The starting design was a 118-residue nanobody set against a bacterial S-adenosylmethionine decarboxylase proenzyme.

Target: MEHLGRHLILEYWEATNLDNPELTERALTEAALAGGATLLSVRTHQFAPQGVSGVAIIAESHISIHTWPEYNYAAVDIFTCGDRVDPHKMDEVLSRYFRPKRKNITEMLRGLRMEDEVGEDVTADLPEIAAVEAGQL

Starting nanobody: QVQLQESGGGLVQPGGSLRLSCAASGSLSDNYYVGWYRQVPGKERELVATILSEDHKTFADSARGRFTISRGNAKNTVYLQMNNLKPEDTAVYYCWSFKLGSSTLSTWGQGTQVTVSS

The two are predicted to dock like this:
């Protein structure tokens, strides 16, 4: 069974430093480097009245964060392909910047190739056309 | 915007040393990460080392203990000192930089070949 990527979904609760786009940029940069990723770009956006979204684009995919300072919460995802990078080192760095007192981590394998297409999908309650993605590439 | 130019590559025997230099077209102030990646043909670039300041450096596991990274006096040059070189260190070495606070793209040099062979 092969997978194309690993996706860490992280919940940072009781976190701090959640309304600072410059710090968020630094945190994303440091996380990418600590994980051994090839950093391509970083972008952050600060929302009114508060909160930051940030993304680091890495050759191995991405690291992203969205913060809710009013709930002391950040949603973090780390998506990597290959085995060269270490997404747990990336989480360690982000945790030093945002200092969550409570975390949840879910790892999802993405792009799983099912052996022999095991089982048919549930009978389509989707229209044939709607079975394709809604967006276009 | 900053342009990067590597030098110092070459052929060296196993166990030898090389010093790579990266010269920038402008000042690499304290908001710039600077560093080195390397690439073997047919493979992805991989991190070797980065520096933000003398007290803030990152090394890949393969480089730790053998390589050092430093800034030059003029703040427009970064050096990678590579000691105890091994055949697996053979690669094209790229200087890399990233400016904090601008939401910009990484900047790459043209690369310099390092070959470790008997």
């Amino acid at each position: 069974m092969e997978h194309l990527g690993r996706h860490l979904i992280l919940e940072y609760w009781e976190a701090t430093n959640l309304d600072n786009p410059e710090l968020t940029e630094r945190a994303l940069t440091e996380a990418a480097l600590a994980g051994g990723a090839t950093l391509l770009s970083v972008r952050t956006h600060q929302f009114a009245p508060q909160g930051v979204s940030g993304v680091a684009i890495i050759a191995e995919s991405h690291i992203s964060i969205h913060t809710w300072p009013e709930y002391n919460y950040a949603a973090v995802d780390i998506f990597t392909c290959g085995d060269r990078v270490d997404p747990h080192k990336m989480d360690e760095v982000l945790s030093r910047y945002f200092r969550p007192k409570r975390k949840n981590i879910t790892e999802m394998l993405r792009g799983l190739r099912m052996e022999d297409e095991v089982g048919e999908d549930v009978t389509a309650d989707l229209p044939e056309i709607a079975a394709v993605e809604a967006g276009q590439l | 915007q900053v342009q990067l130019q590597e030098s110092g590559g070459g052929l060296v025997q196993p166990g030898g040393s090389l010093r790579l230099s990266c010269a920038a077209s402008g000042s690499l102030s304290d908001n710039y990460y600077v560093g080195w990646y390397r690439q073997v043909p047919g493979k992805e670039r991989e991190l070797v080392a980065t520096i933000l300041s003398e007290d803030h450096k990152t090394f890949a596991d393969s480089a730790r203990g053998r390589f050092t990274i430093s800034r030059g006096n003029a703040k427009n040059t970064v050096y990678l000192q590579m000691n105890n070189l091994k055949p697996e260190d053979t690669a094209v070495y790229y200087c890399w930089s990233f400016k904090l606070g601008s939401s910009t793209l990484s900047t790459w040099g043209q690369g310099t070949q390092v070959t470790v062979s008997s």

Numbering runs sequentially along each chain, without an antibody scheme. The binder's CDR3 loop lay along the target strand around Leu40 and reached target Glu25, while CDR1 and CDR2 met the helix bearing Thr29, Glu30 and Leu33. Framework residues covered the target loop from Gly36 to Thr38. All structures and changes in binding here came from calculation, not experiment. Every substitution was in the binder, and each design was built on and compared with the current lead.

## Design 1

We began with Tyr33Phe + Leu52Pro + Leu105Val. Tyr33 had rested on target Thr29, Glu30 and Leu33, hydrogen-bonding to Glu30. Leu52 had grazed target Arg26, and Leu105 target Leu40 and Ser41.

Predicted affinity fell. Phe33 still covered the helix and Val105 met target Ser41, but Pro52 had no lasting contact. Phenylalanine lacks tyrosine's hydroxyl, and binder His56 also let go of target Glu30, so losing both bonds to that carboxylate may explain the decline.

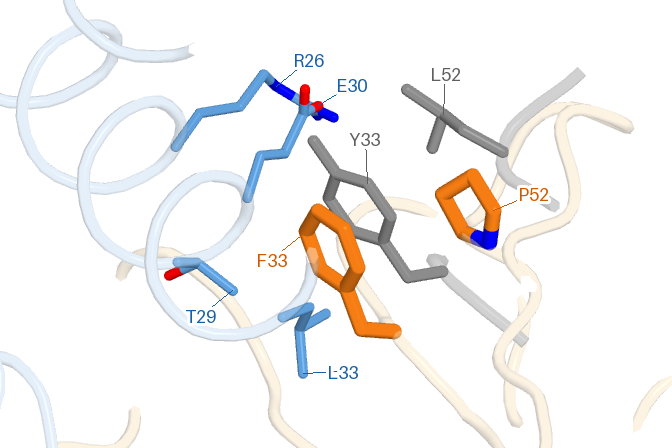
Tyr33Phe + Leu52Pro near target Arg26, Thr29, Glu30 and Leu33, with old side chains gray, new ones orange and target residues blue. The close-ups each come from a single predicted structure, whose polar contacts are dashed; the description keeps to bonds found in a majority of the models.

## Design 2

Tyr33Glu + Leu105Pro replaced the same ring on the helix and the leucine that brushed the strand.

The calculation strongly disfavored the pair and gave no reliable pose. Plausibly, Glu33 repelled target Glu30, or proline distorted CDR3 beside the strand.

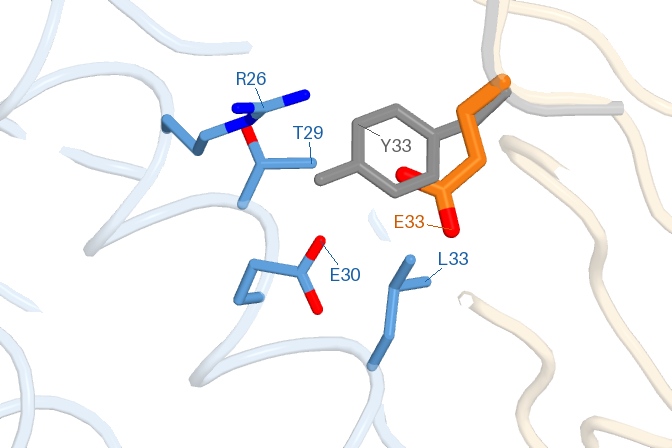
Tyr33Glu, overlaid on the earlier pose, near target Thr29, Glu30 and Leu33.

## Design 3

Next came Leu100Val + Gly101Tyr + Ser106Ile. Leu100 had leaned on target Arg26, and Gly101's backbone had bonded to target Glu25. Ser106 had hydrogen-bonded to the backbone of target Leu39 and Leu40.

This was a far poorer predicted binder, with no dependable placement. Larger side chains at 101 and 106 may have crowded two close backbone approaches.

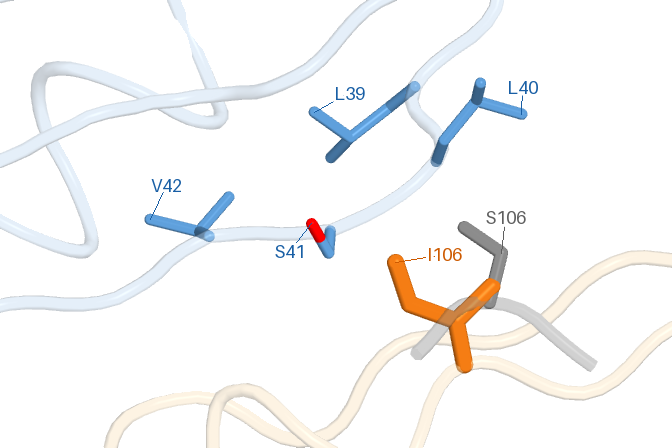
Ser106Ile beside target Leu39, Leu40, Ser41 and Val42.

## Design 4

In Phe98Ile + Leu105Glu, the outgoing phenylalanine had touched target Thr29, Leu39, Ser41 and Val42, while Leu105 had only skimmed the strand.

Predicted affinity rose, making this the current lead. Ile98 touched just target Leu39 and Ser41, and Glu105 remained peripheral. Binder Trp96 gained a hydrogen bond to the backbone of target Leu39. Perhaps the smaller hydrophobic residue let the strand settle closer, though neither substitution was tested alone.

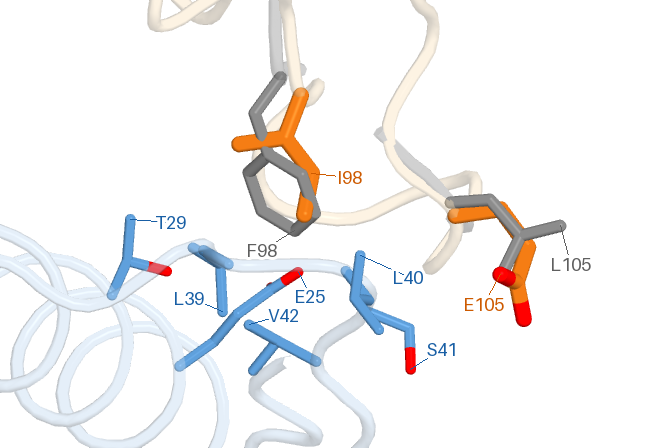
Phe98Ile + Leu105Glu near target Thr29, Leu39, Leu40, Ser41 and Val42.

## Design 5

Tyr33Arg + His56Gln + Glu105Asp changed both hydrogen-bond partners of target Glu30, along with the glutamate at the strand's edge.

The combination was expected to hurt badly. Yet Arg33 formed a salt bridge with target Glu30, and Asp105 another with target Arg43. Gln56 made no steady contact, and binder Ile98 lost target Ser41. Exposed salt bridges compete with water and may not have repaid the lost ring packing.

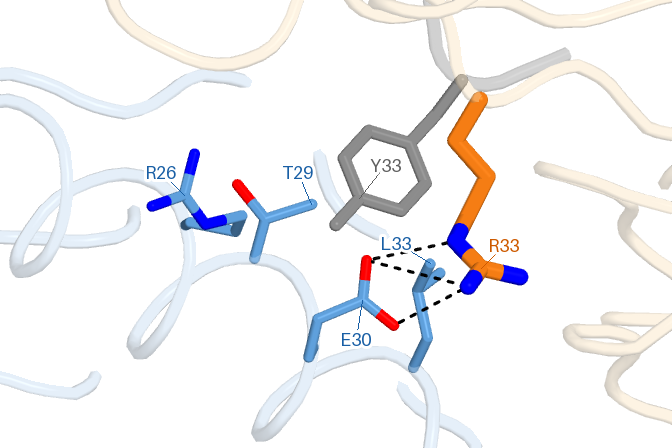
Tyr33Arg facing target Thr29, Glu30 and Leu33.

## Design 6

Tyr33Ser + Thr50Pro + Leu100Ala altered three contacts with the helix: the tyrosine over target Glu30, Thr50 on target Leu33, and Leu100, by now on target Glu25.

Predicted affinity dropped steeply, and the pose was uncertain. Serine and alanine probably covered too little surface, while proline may have disturbed the binder's own strand.

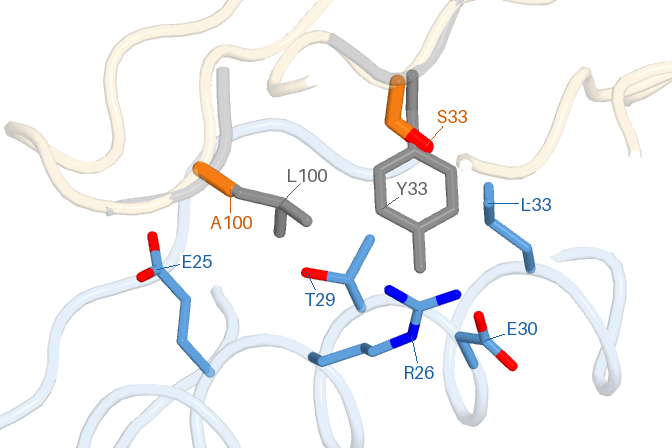
Tyr33Ser + Leu100Ala, overlaid on the earlier pose, near target Glu25, Arg26, Glu30 and Leu33.

## Design 7

With Thr58Asp + Ile98Val, we come to a threonine that lightly touched target Leu33 and the isoleucine against target Leu39 and Ser41.

The result was a much poorer predicted binder that could not be placed confidently. A charge beside leucine could be costly, and valine may have been too short to fill isoleucine's space.

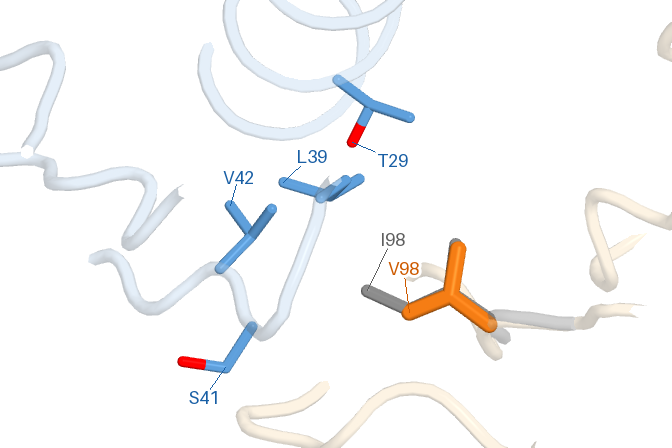
Ile98Val near target Thr29, Leu39, Ser41 and Val42.

## Design 8

The next pair was Trp96Val + Leu100Ile. Trp96 had spanned target Leu33 and Leu39 and bonded to the latter's backbone; Leu100 had rested on target Glu25.

The calculation heavily disfavored it, leaving no trustworthy pose. Valine offers neither tryptophan's broad face nor its ring NH, a likely cost, although the reshaping at 100 may also have mattered.

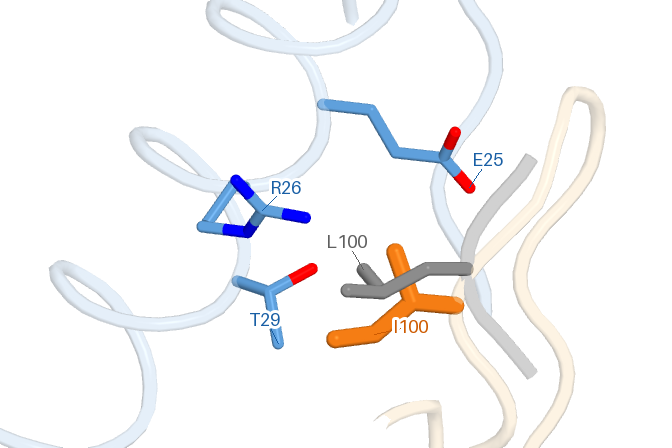
Leu100Ile beside target Glu25, Arg26 and Thr29.

## Design 9

Ile98Leu + Ser106Gly replaced the isoleucine on target Leu39 and Ser41, and the serine that both bonded to and lay against target Leu40.

Predicted affinity fell sharply. Leu98 touched target Thr29 instead of the strand, and Gly106 kept only its backbone bond to target Leu40. Both positions lost strand packing, suggesting that shape mattered as well as hydrophobicity.

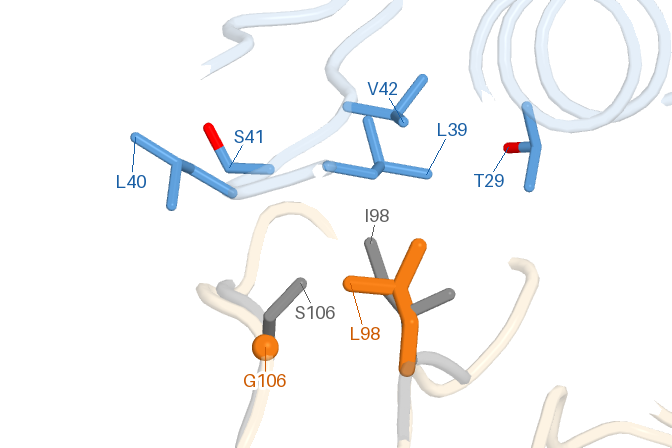
Ile98Leu + Ser106Gly near target Thr29, Leu39, Leu40 and Ser41.

## Design 10

Then came His56Ser + Thr104Ser. His56 had hydrogen-bonded to target Glu30. Thr104 had paired backbones with target Val42 and touched both Val42 and Arg43.

The pair was expected to help and became the current lead. Ser56 scarcely reached target Glu30, but Ser104 kept the backbone pairing and added a hydrogen bond to target Glu25. Binder Thr58 settled onto target Leu33. Those gains may have outweighed a histidine bond that proved dispensable here.

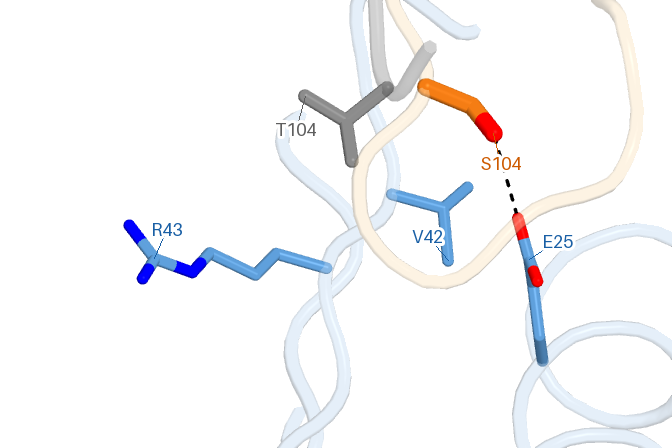
Thr104Ser among target Glu25, Val42 and Arg43.

## Design 11

Ser103Met + Ser104Phe exchanged one serine that by then had no stable contact and another bonded to target Glu25 and Val42.

This was a far poorer predicted binder. Met103 reached target Arg43, but Phe104 only grazed the strand and lost both hydrogen bonds. The rigid ring probably fitted badly enough to break the backbone pairing.

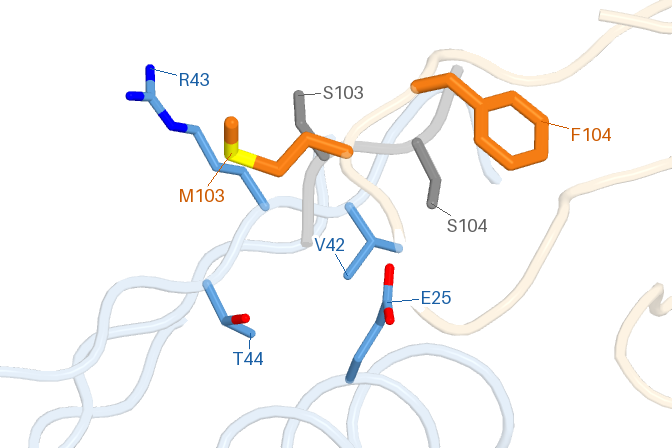
Ser103Met + Ser104Phe near target Glu25, Val42, Arg43 and Thr44.

## Design 12

In Asn31Lys + Ser104Met + Ser106Ala, Asn31 had made no steady contact. Ser104 had bonded to target Glu25 and Val42, and Ser106 to target Leu39 and Leu40.

The calculation favored this design, and it became the current lead. Met104 lay against target Glu25 and Val42, Ala106 against target Leu40, and both kept their backbone pairing. Lys31 stayed clear, while binder Arg64 came near the like-charged target Lys89. Flexible methionine may have added packing without prying the strands apart, though its share was not isolated.

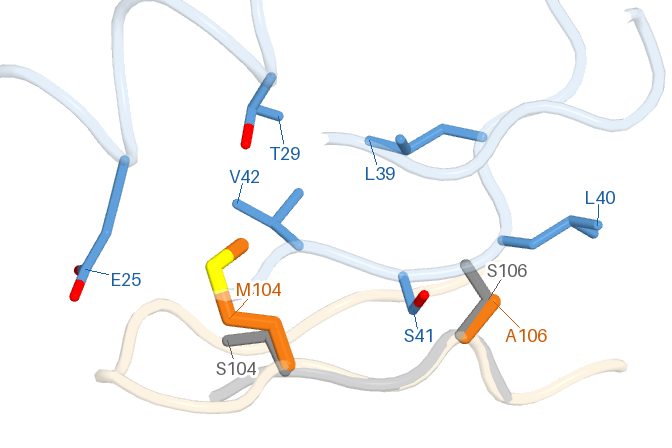
Ser104Met + Ser106Ala near target Glu25, Leu39, Leu40 and Val42.

## Design 13

Trp96Thr + Gly101Arg replaced the tryptophan across target Leu33 and Leu39 and the glycine whose backbone bonded to target Glu25.

These were expected to hurt severely, and no convincing pose emerged. Any attraction between arginine and nearby acids presumably could not offset losing the large ring or glycine's flexibility.

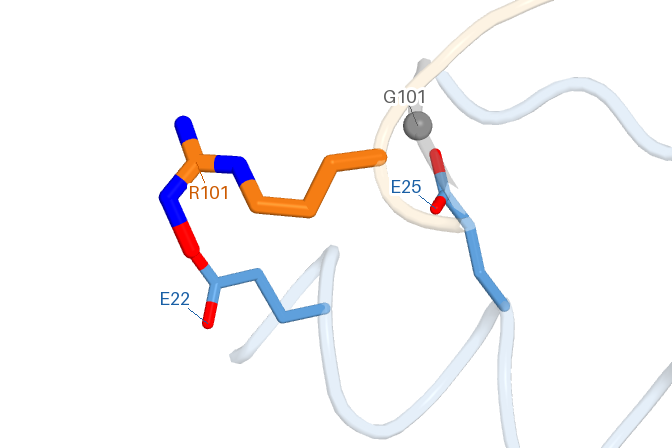
Gly101Arg near target Glu22 and Glu25.

## Design 14

Thr58Trp + Leu100Gln changed the threonine on target Leu33 and the leucine on target Glu25 and Arg26.

Predicted affinity plunged, with the placement unresolved. Tryptophan may have been too bulky, and glutamine may have suited the hydrocarbon stems of those charged residues less well than leucine.

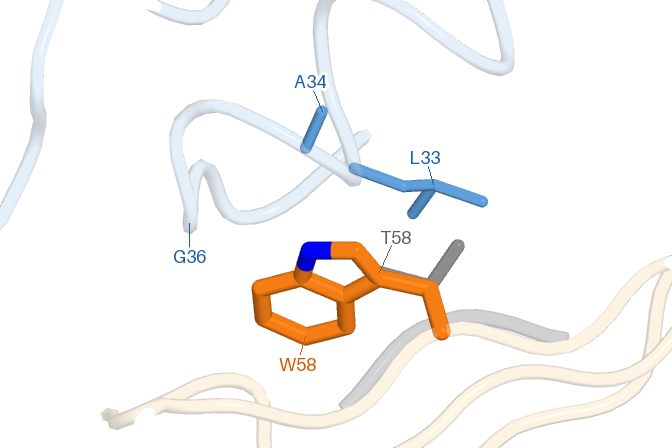
Thr58Trp, overlaid on the earlier pose, near target Leu33, Ala34 and Gly36.

## Design 15

Ile98Phe + Met104Val restored the original ring where isoleucine had met target Leu39 and Ser41, and shortened the methionine on target Glu25 and Val42.

The calculation strongly disfavored them. Phe98 regained its earlier contacts, but Val104 made only glancing ones and lost the backbone bond to target Val42. Binder Leu47 also left target Leu33. The weakened strand pairing is a plausible cause.

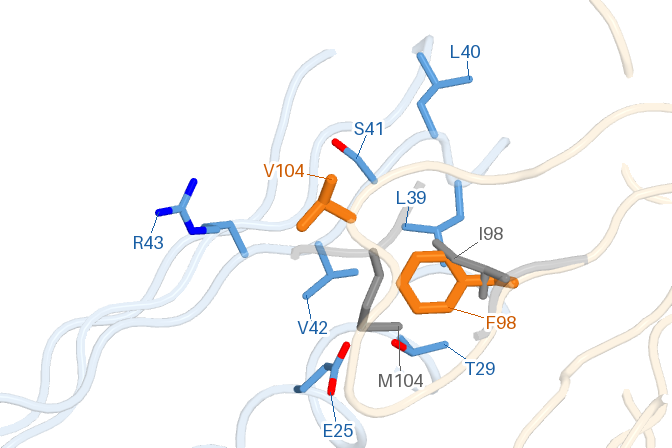
Ile98Phe + Met104Val near target Glu25, Thr29, Leu39, Ser41 and Val42.

## What the predictions favor

Design 12 was the best overall, a far better predicted binder than the start, with a confidently modelled interface. It carried Asn31Lys + His56Ser + Phe98Ile + Thr104Met + Leu105Glu + Ser106Ala.

Final nanobody: QVQLQESGGGLVQPGGSLRLSCAASGSLSDKYYVGWYRQVPGKERELVATILSEDSKTFADSARGRFTISRGNAKNTVYLQMNNLKPEDTAVYYCWSIKLGSSMEATWGQGTQVTVSS

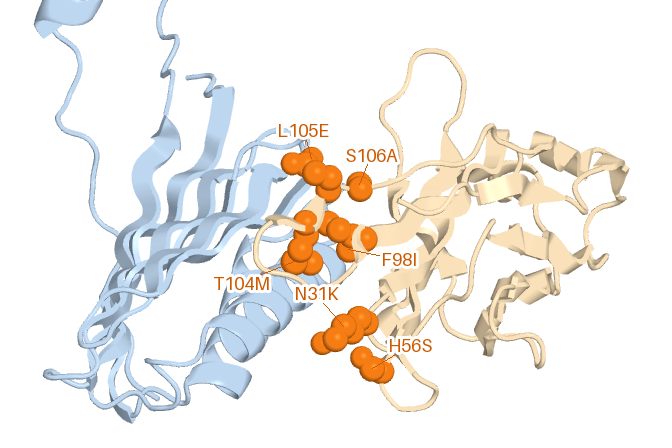
The final complex, with the target pale blue, the binder pale orange and side chains differing from the start as orange spheres.

Because substitutions always came in groups, individual preferences remain inferences. The predictions favor backbone pairing with target Leu40 and Val42, supported by a small alanine or serine at binder position 106 and methionine at 104, where serine and threonine also preserved the pairing. They favor hydrophobic cover over target Leu33 and Leu39, supplied by binder Trp96 and Ile98 with help from Leu47, Thr50 and Thr58.

Along the helix, they favor binder Tyr33, whose ring packs while its hydroxyl bonds to target Glu30, and Leu100 and Gly101 at target Glu25. In the final model, binder Tyr37 and Trp108 held the loop around target Thr38, while binder Glu46 and Asp61 formed salt bridges with target Arg84 and Lys89.

The predictions argue against shrinking binder Trp96, replacing Tyr33, Leu100 or Gly101, placing charge or bulk at 58, and introducing prolines at the interface. Above all, they favor side chains that fit closely while leaving the backbone pairing with the target strand intact.